# A minibinder against PTS lactose/cellobiose transporter subunit IIA from Rossellomorea marisflavi

Target sequence: MLSMEENAFAIILKGGNGKSFAMEAIREAKNGNIDKAHALMNKASAELVAAHHLQSDMIRNEVNGTPQPISLLLIHAQDHLMNALTVKDMAGEMIDMYDKMNQGGLLRG

Starting binder: NREEIRRELLRRYDSLMRRADKLAERRASSDDGNDRGDEIAIDRLRSAADKAFMALLILRLEQ

This is the structural model for those sequences.
Amino acid sequence: MLSMEENAFAIILKGGNGKSFAMEAIREAKNGNIDKAHALMNKASAELVAAHHLQSDMIRNEVNGTPQPISLLLIHAQDHLMNALTVKDMAGEMIDMYDKMNQGGLLRG
Amino acid sequence: NREEIRRELLRRYDSLMRRADKLAERRASSDDGNDRGDEIAIDRLRSAADKAFMALLILRLEQ
């Protein structure tokens, strides 16, 4: 259905969305809105899951004898996905830290 | 050789992704809800799979 080019752009988009949700989650946690931060992290996770399913589909197509040419666009898309996953991992640690600070009454309340 | 490395990377990618998906399915059906520890484990498996995928791309680029 989707071409390799379309799949690569979809991975870039979903990676970007995941990163944006994770960064927004950090901001919410900093403001003491821990439940909202977790909801945003769930959205980030959903975007990255979708991106990984697209990646898996490309591998499956290659193994089944329909290889796609490797391109700079696909490598760029992979960089976005790995970057977003790293940001999400760091965001999770930062949210845990703000959550502890919130429980101690160091944030808004 | 190169083809053996490629096959090993494909097997590793598939194994890591299958393990991640299986854990995600068990987590989604659990009454405990979304445990952060399980989320971390899933992310780590997918991160390792991403490294195998990148290695496959690099192998394809070499002449």

All structures and binding effects here are computed rather than measured, and they may be mistaken.

## 1. E39Q

Consider E39Q in the binder's second helix, where Glu39 hydrogen-bonds to target Ser45 and forms a salt bridge with Lys88. Relative to the working design, for now the starting sequence, predicted affinity is neither appreciably raised nor lowered. Gln39 only grazes both partners, so these interactions seem to contribute little on balance.

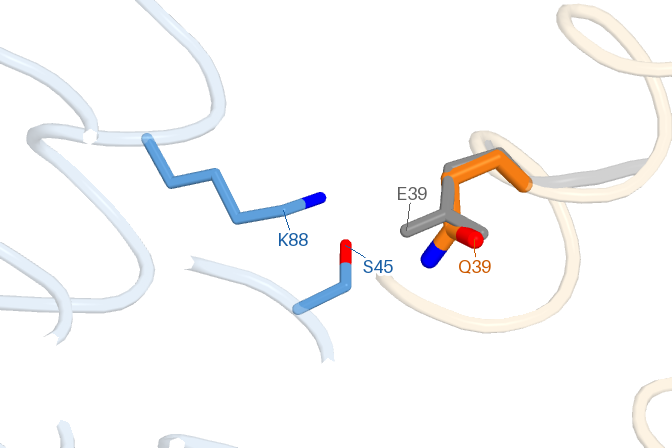
E39Q beside target Ser45 and Lys88, with the old side chain gray, the new one orange and target residues blue. Dashes in these pictures mark polar contacts in a single prediction; the description keeps to bonds found in a majority of the models.

## 2. E39Q/R44L

This mutant pairs E39Q with a replacement of second-helix Arg44, which brushes target Asp89. Its predicted affinity is lower than the working design's. The complex cannot be modelled reliably, so contacts offer no explanation, but since E39Q alone was tolerated, suspicion falls on R44L or the combination.

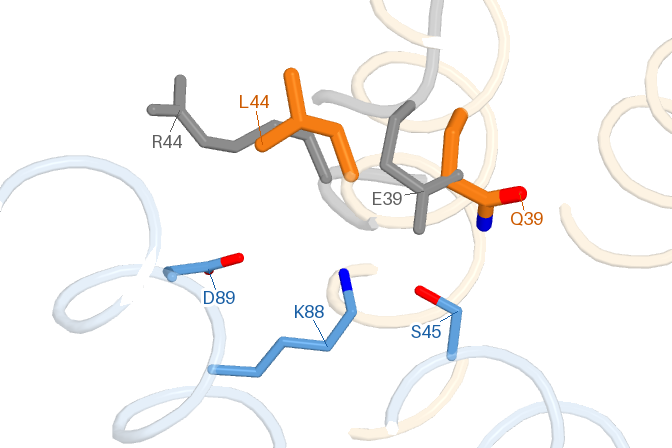
E39Q/R44L with target Ser45, Lys88 and Asp89.

## 3. L10I

Leu10, in the binder's first helix, rests against target Ile59 and Val63. Under L10I, computed affinity hardly moves. Isoleucine keeps only the Val63 contact, which suggests that this hydrophobic patch tolerates some change of shape. The working design keeps leucine.

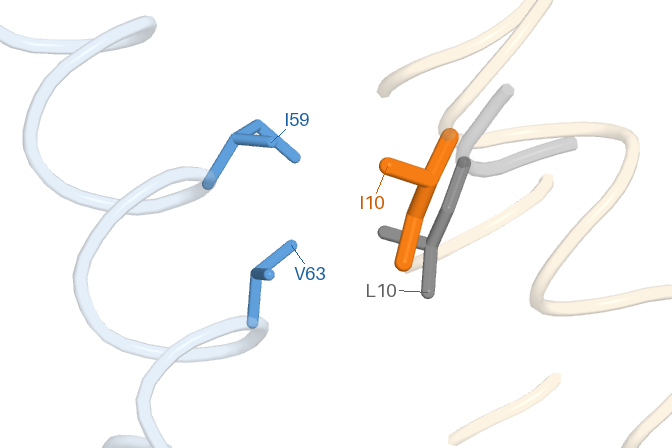
L10I with target Ile59 and Val63.

## 4. M17K

First-helix Met17 lightly touches target His52 and Ser56. With lysine there, predicted binding holds steady. Lys17 lies against Ser56, while other contacts lapse, including binder Arg36's salt bridge to target Glu93. Gains and losses may cancel, and the replacement is not kept.

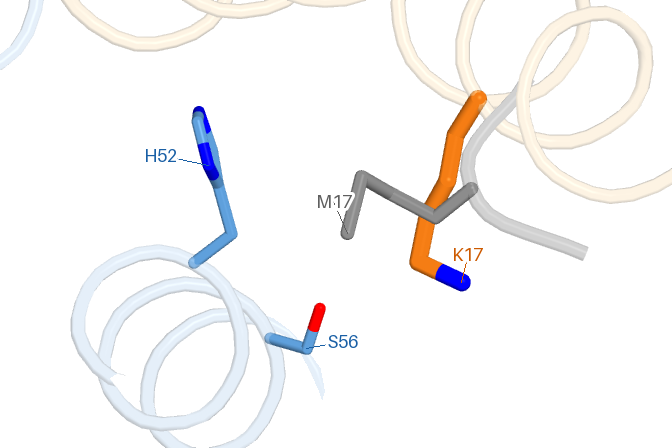
M17K with target His52 and Ser56.

## 5. K51R/M54R

Consider two arginines in the second helix, replacing Lys51, which skims target Met82, and Met54, which leans on target Gln78. Predicted affinity is about level with the working design's. No trustworthy pose emerges, however, so this is weak evidence that arginine fits, and neither replacement is adopted.

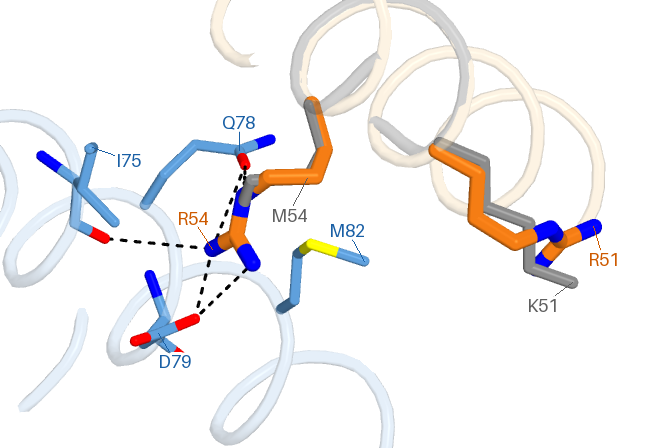
K51R/M54R with target Ile75, Gln78, Asp79 and Met82.

## 6. R46Y

Arg46, in the binder's second helix, lies against target His52. The R46Y mutant's predicted affinity is far higher, and it becomes the working design.

Tyr46 keeps His52 and also reaches target Val49 and Leu85. An aromatic ring probably covers this largely nonpolar surface better than a flexible, charged side chain. Elsewhere, binder Asp21 and Arg27 gain hydrogen bonds to target His53 and Asn42, respectively, while binder Leu10, Tyr13 and Leu61 lose some contact.

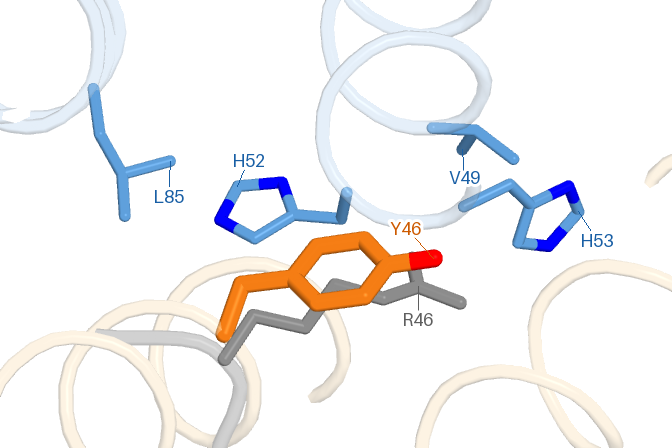
R46Y with target Val49, His52, His53 and Leu85.

## 7. G33D

Gly33 sits in the loop between the binder's helices and has no persistent target contact. Under G33D, modelled affinity stays about where it was. The aspartate just reaches target Asn42, apparently too lightly to matter, and glycine stays.

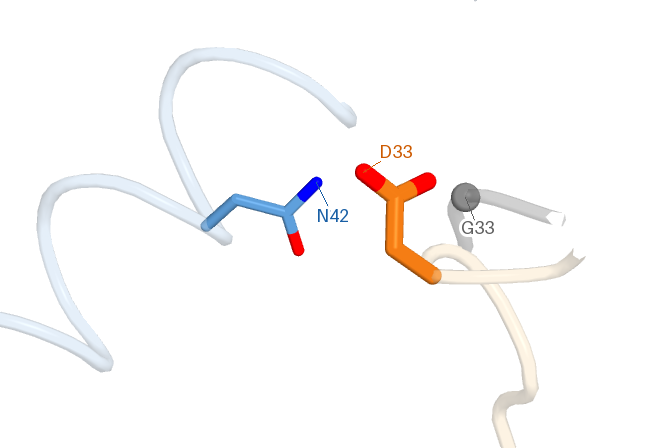
G33D with target Asn42.

## 8. Y13A/D38A

First-helix Tyr13 lies across target Gln55, Ser56 and Ile59, hydrogen-bonding to Gln55 and the Ser56 backbone. Second-helix Asp38 makes no lasting target contact. With both changed to alanine, predicted binding improves, and both enter the working design.

Ala13 merely brushes Ile59, and Ala38 stays clear of the target. But binder Asp14 now settles against target Ile59 and Val63, and binder Leu10 against target Glu62, though binder Asp21 loses its bond to target His53. Removing the ring may let the first helix seat better, although alanine's helix-forming tendency at position 38 could also contribute.

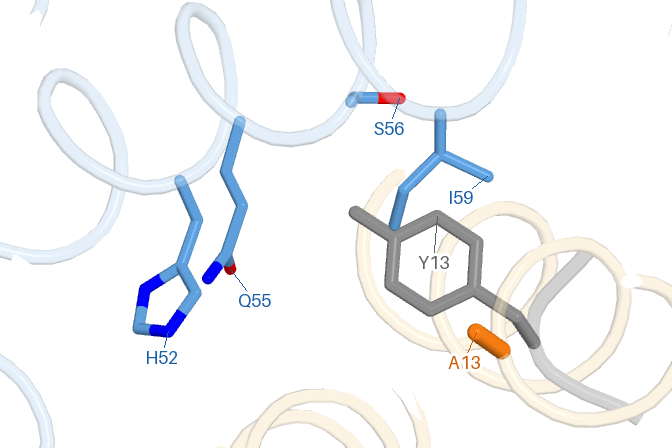
Y13A with target His52, Gln55, Ser56 and Ile59.

## 9. D14S

Consider shortening binder Asp14, newly in contact with target Ile59 and Val63, to serine. Predicted affinity is lowered, so aspartate stays. Ser14 scarcely reaches either residue, and that lost contact probably costs more than is gained as binder Arg18 leaves the like charge of target Arg60.

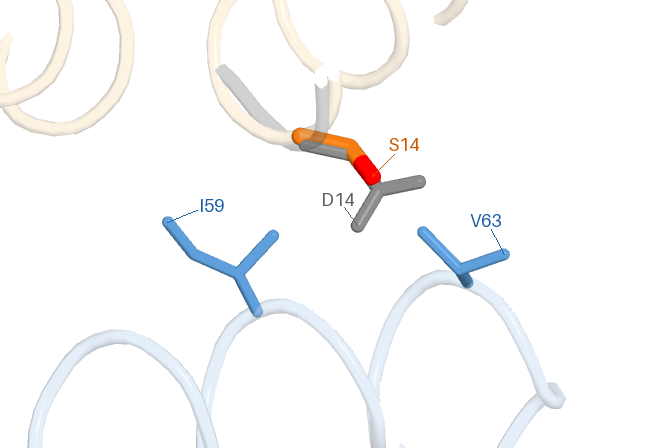
D14S with target Ile59 and Val63.

## 10. L57F/R60Q

Late in the second helix, Leu57 nestles against target Ile70, Leu74 and Ile75. Binder Arg60 forms a salt bridge with target Glu62, hydrogen-bonds to the Gln68 backbone and lies along Ile70. The double mutant's predicted affinity is far below the working design's.

Phe57 keeps leucine's partners, but Gln60 has only a glancing contact with Glu62, and binder Met54 loses target Ile75. Losing arginine's polar interactions is a likely cause, and the larger ring may add crowding.

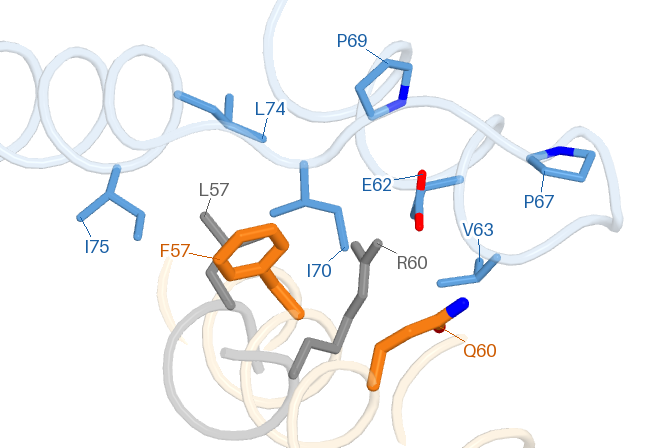
L57F/R60Q with target Glu62, Val63, Pro67, Pro69, Ile70, Leu74 and Ile75.

## 11. D50E/M54A

Midway along the second helix, Asp50 hydrogen-bonds to target His52 and touches Met82, while binder Met54 now spans target Ile75, Gln78 and Met82. Under D50E/M54A, computed affinity moves downward. Glu50 preserves aspartate's contacts, whereas Ala54 loses Ile75 and hardly reaches the others. Lost packing seems the likelier cause, though neither replacement is tested alone.

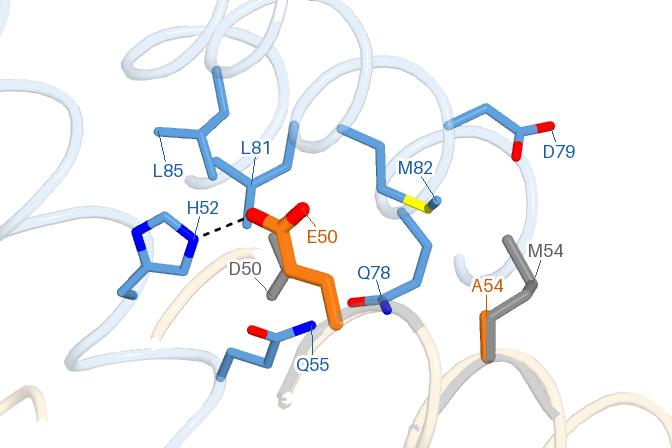
D50E/M54A with target His52, Gln55, Gln78, Asp79, Leu81, Met82 and Leu85.

## 12. R36D/F53P

Both positions are in the second helix. Arg36 rests on target Gly92 and forms salt bridges with Glu93 and Asp96, while binder Phe53 fits against target Met58, Ile59 and Gln78. Predicted binding deteriorates sharply, and no dependable pose is found. Either replacement could be responsible, since aspartate would face an acidic patch and proline both removes the ring and tends to disrupt helices.

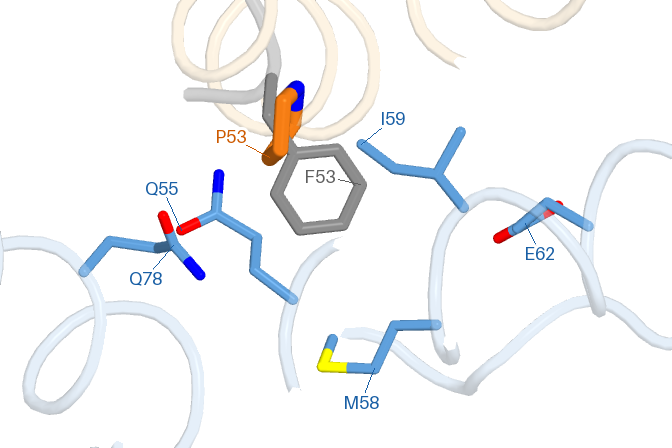
F53P with target Gln55, Met58, Ile59, Glu62 and Gln78.

## 13. R36A/F53M

Consider alanine and methionine at the same binder positions, replacing the salt-bridging arginine and the well-packed ring. Predicted affinity is again greatly lowered. Ala36 has no stable contact and Met53 retains only target Ile59, although binder Asp50 gains a backbone hydrogen bond to target Gln78. Even without proline or charge reversal, then, at least one original side chain appears important.

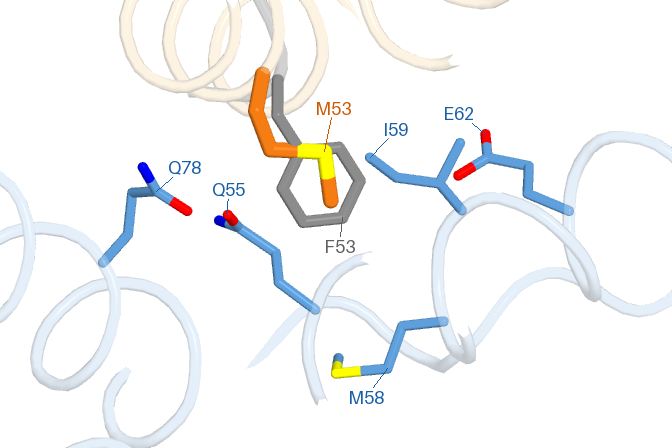
F53M with target Gln55, Met58, Ile59, Glu62 and Gln78.

## 14. D14E/R60K

These replacements preserve charge at binder Asp14, against target Ile59 and Val63, and at binder Arg60, which engages target Glu62, Gln68 and Ile70. The mutant's predicted affinity is far lower than the working design's.

The pose shifts. Glu14 trades its packing for a salt bridge with target Arg60. Lys60 touches target Glu62 and Val63 and bonds to the Glu62 backbone, without arginine's salt bridge or loop contacts. Binder Leu10 loses both its partners. Charge alone seems insufficient at one or both positions.

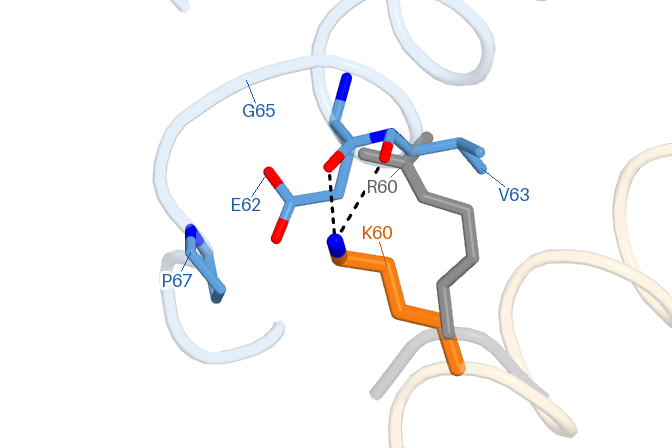
R60K with target Glu62, Val63, Gly65 and Pro67, the old binder laid onto the new pose.

## 15. L10I/R60Q

Binder Leu10 now contacts target Glu62 and Val63, and binder Arg60 again supplies the salt bridge and backbone bond. Under L10I/R60Q, predicted affinity moves downward. Ile10 keeps both contacts, while Gln60 retains only target Ile70. As L10I was neutral in the starting design, the missing arginine is the probable cause.

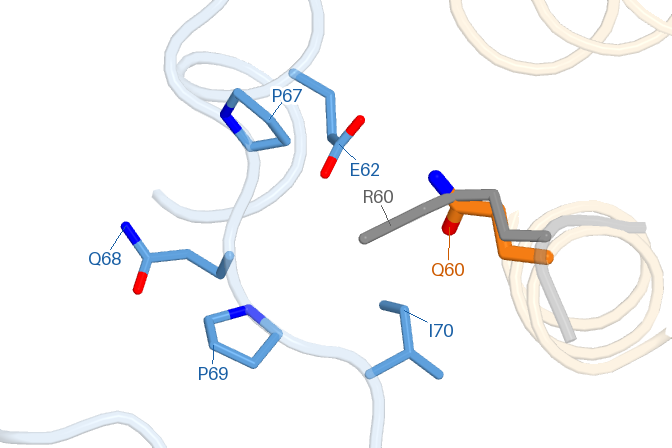
R60Q with target Glu62, Pro67, Gln68, Pro69 and Ile70.

## 16. D14M/Y46G

This mutant replaces binder Asp14, on target Ile59 and Val63, and binder Tyr46, now on target Val49 and His52. Predicted binding deteriorates severely, and the binder cannot be placed with confidence. Glycine removes the ring that helped earlier and may loosen the helix, but methionine's share is unknown.

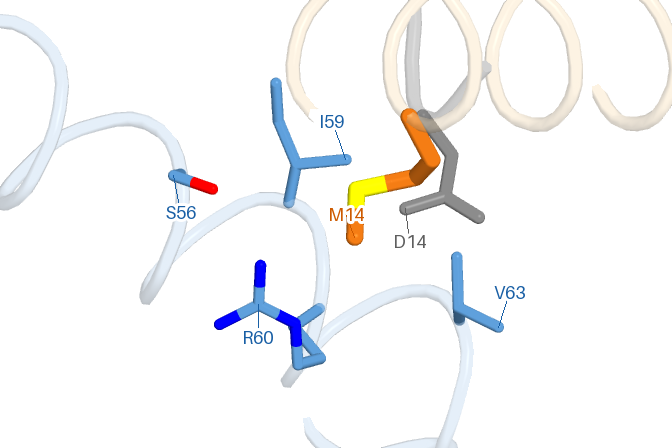
D14M with target Ser56, Ile59, Arg60 and Val63, the mutant laid onto the earlier design's pose.

## 17. A13I/N34S

Consider replacing first-helix Ala13, which grazes target Ile59, and loop residue Asn34, which grazes target His38. Predicted affinity is lowered by a wide margin.

Ile13 presses on Ile59, but binder Asp14 loses target Ile59 and Val63, and binder Met54 loses target Met82. Ser34 makes no regular contact. Like tyrosine earlier, isoleucine may prop the first helix away, though N34S cannot be excluded.

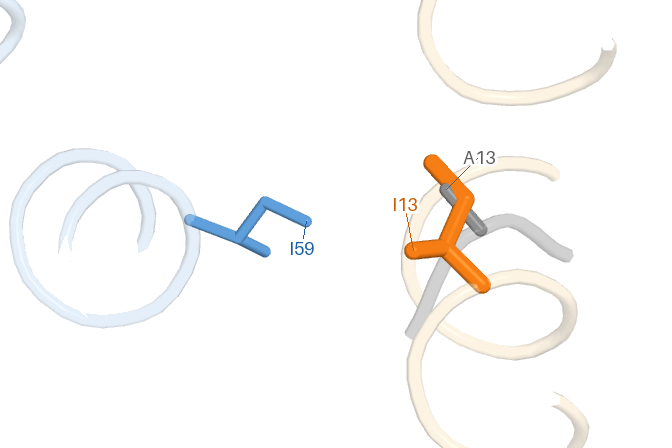
A13I with target Ile59.

## 18. L59H/L61A

Near the end of the binder's second helix, Leu59 has no consistent target contact, while Leu61 lies against target Ile70 and Ile75. The double mutant's predicted affinity is higher, and both replacements are kept. His59 stays off the target and Ala61 only skims Ile70, so the contacts do not explain the gain, and neither replacement can be credited alone.

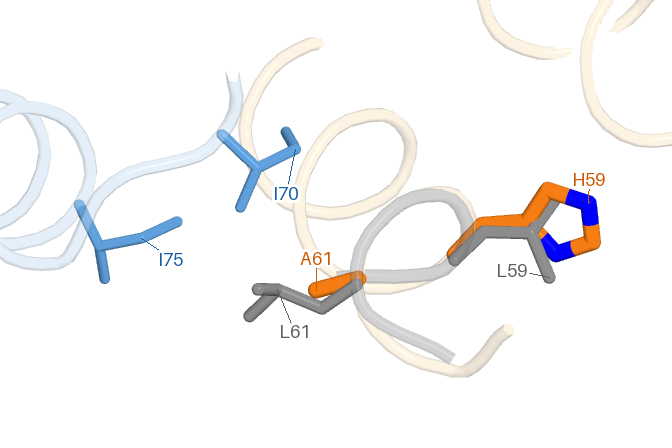
L59H/L61A with target Ile70 and Ile75.

## What this target wants from a binder

The best design carries Y13A/D38A/R46Y/L59H/L61A and is predicted to bind far better than the start, with a confidently modelled interface.

Final binder: NREEIRRELLRRADSLMRRADKLAERRASSDDGNDRGAEIAIDRLYSAADKAFMALLIHRAEQ

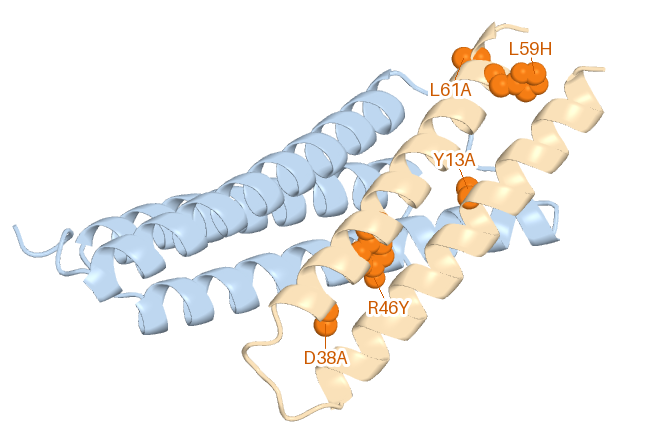
The final complex, with the target pale blue, the binder pale orange and side chains that differ from the start as orange spheres.

The predictions favor a largely hydrophobic second-helix face. The clearest case is tyrosine at binder position 46, against target Val49 and His52. Paired replacements also support keeping binder Phe53 on target Met58, Ile59 and Gln78, and binder Met54 on target Ile75, Gln78 and Met82. Binder Leu57 covers target Ile70, Leu74 and Ile75, while position 61 can be small.

Arginines flank this face. Binder Arg60 meets target Glu62 and the Gln68 backbone, and binder Arg36, with less direct evidence, meets target Glu93 and Asp96. In the first helix, the predictions favor alanine at 13, apparently letting Asp14 reach target Ile59 and Val63. Binder positions 10, 17, 33 and 39 each tolerate the single replacement tried.

The predictions argue against serine at binder position 14 and, from paired replacements, against bulk at 13, glutamine or lysine at 60, and glycine at 46 or proline at 53.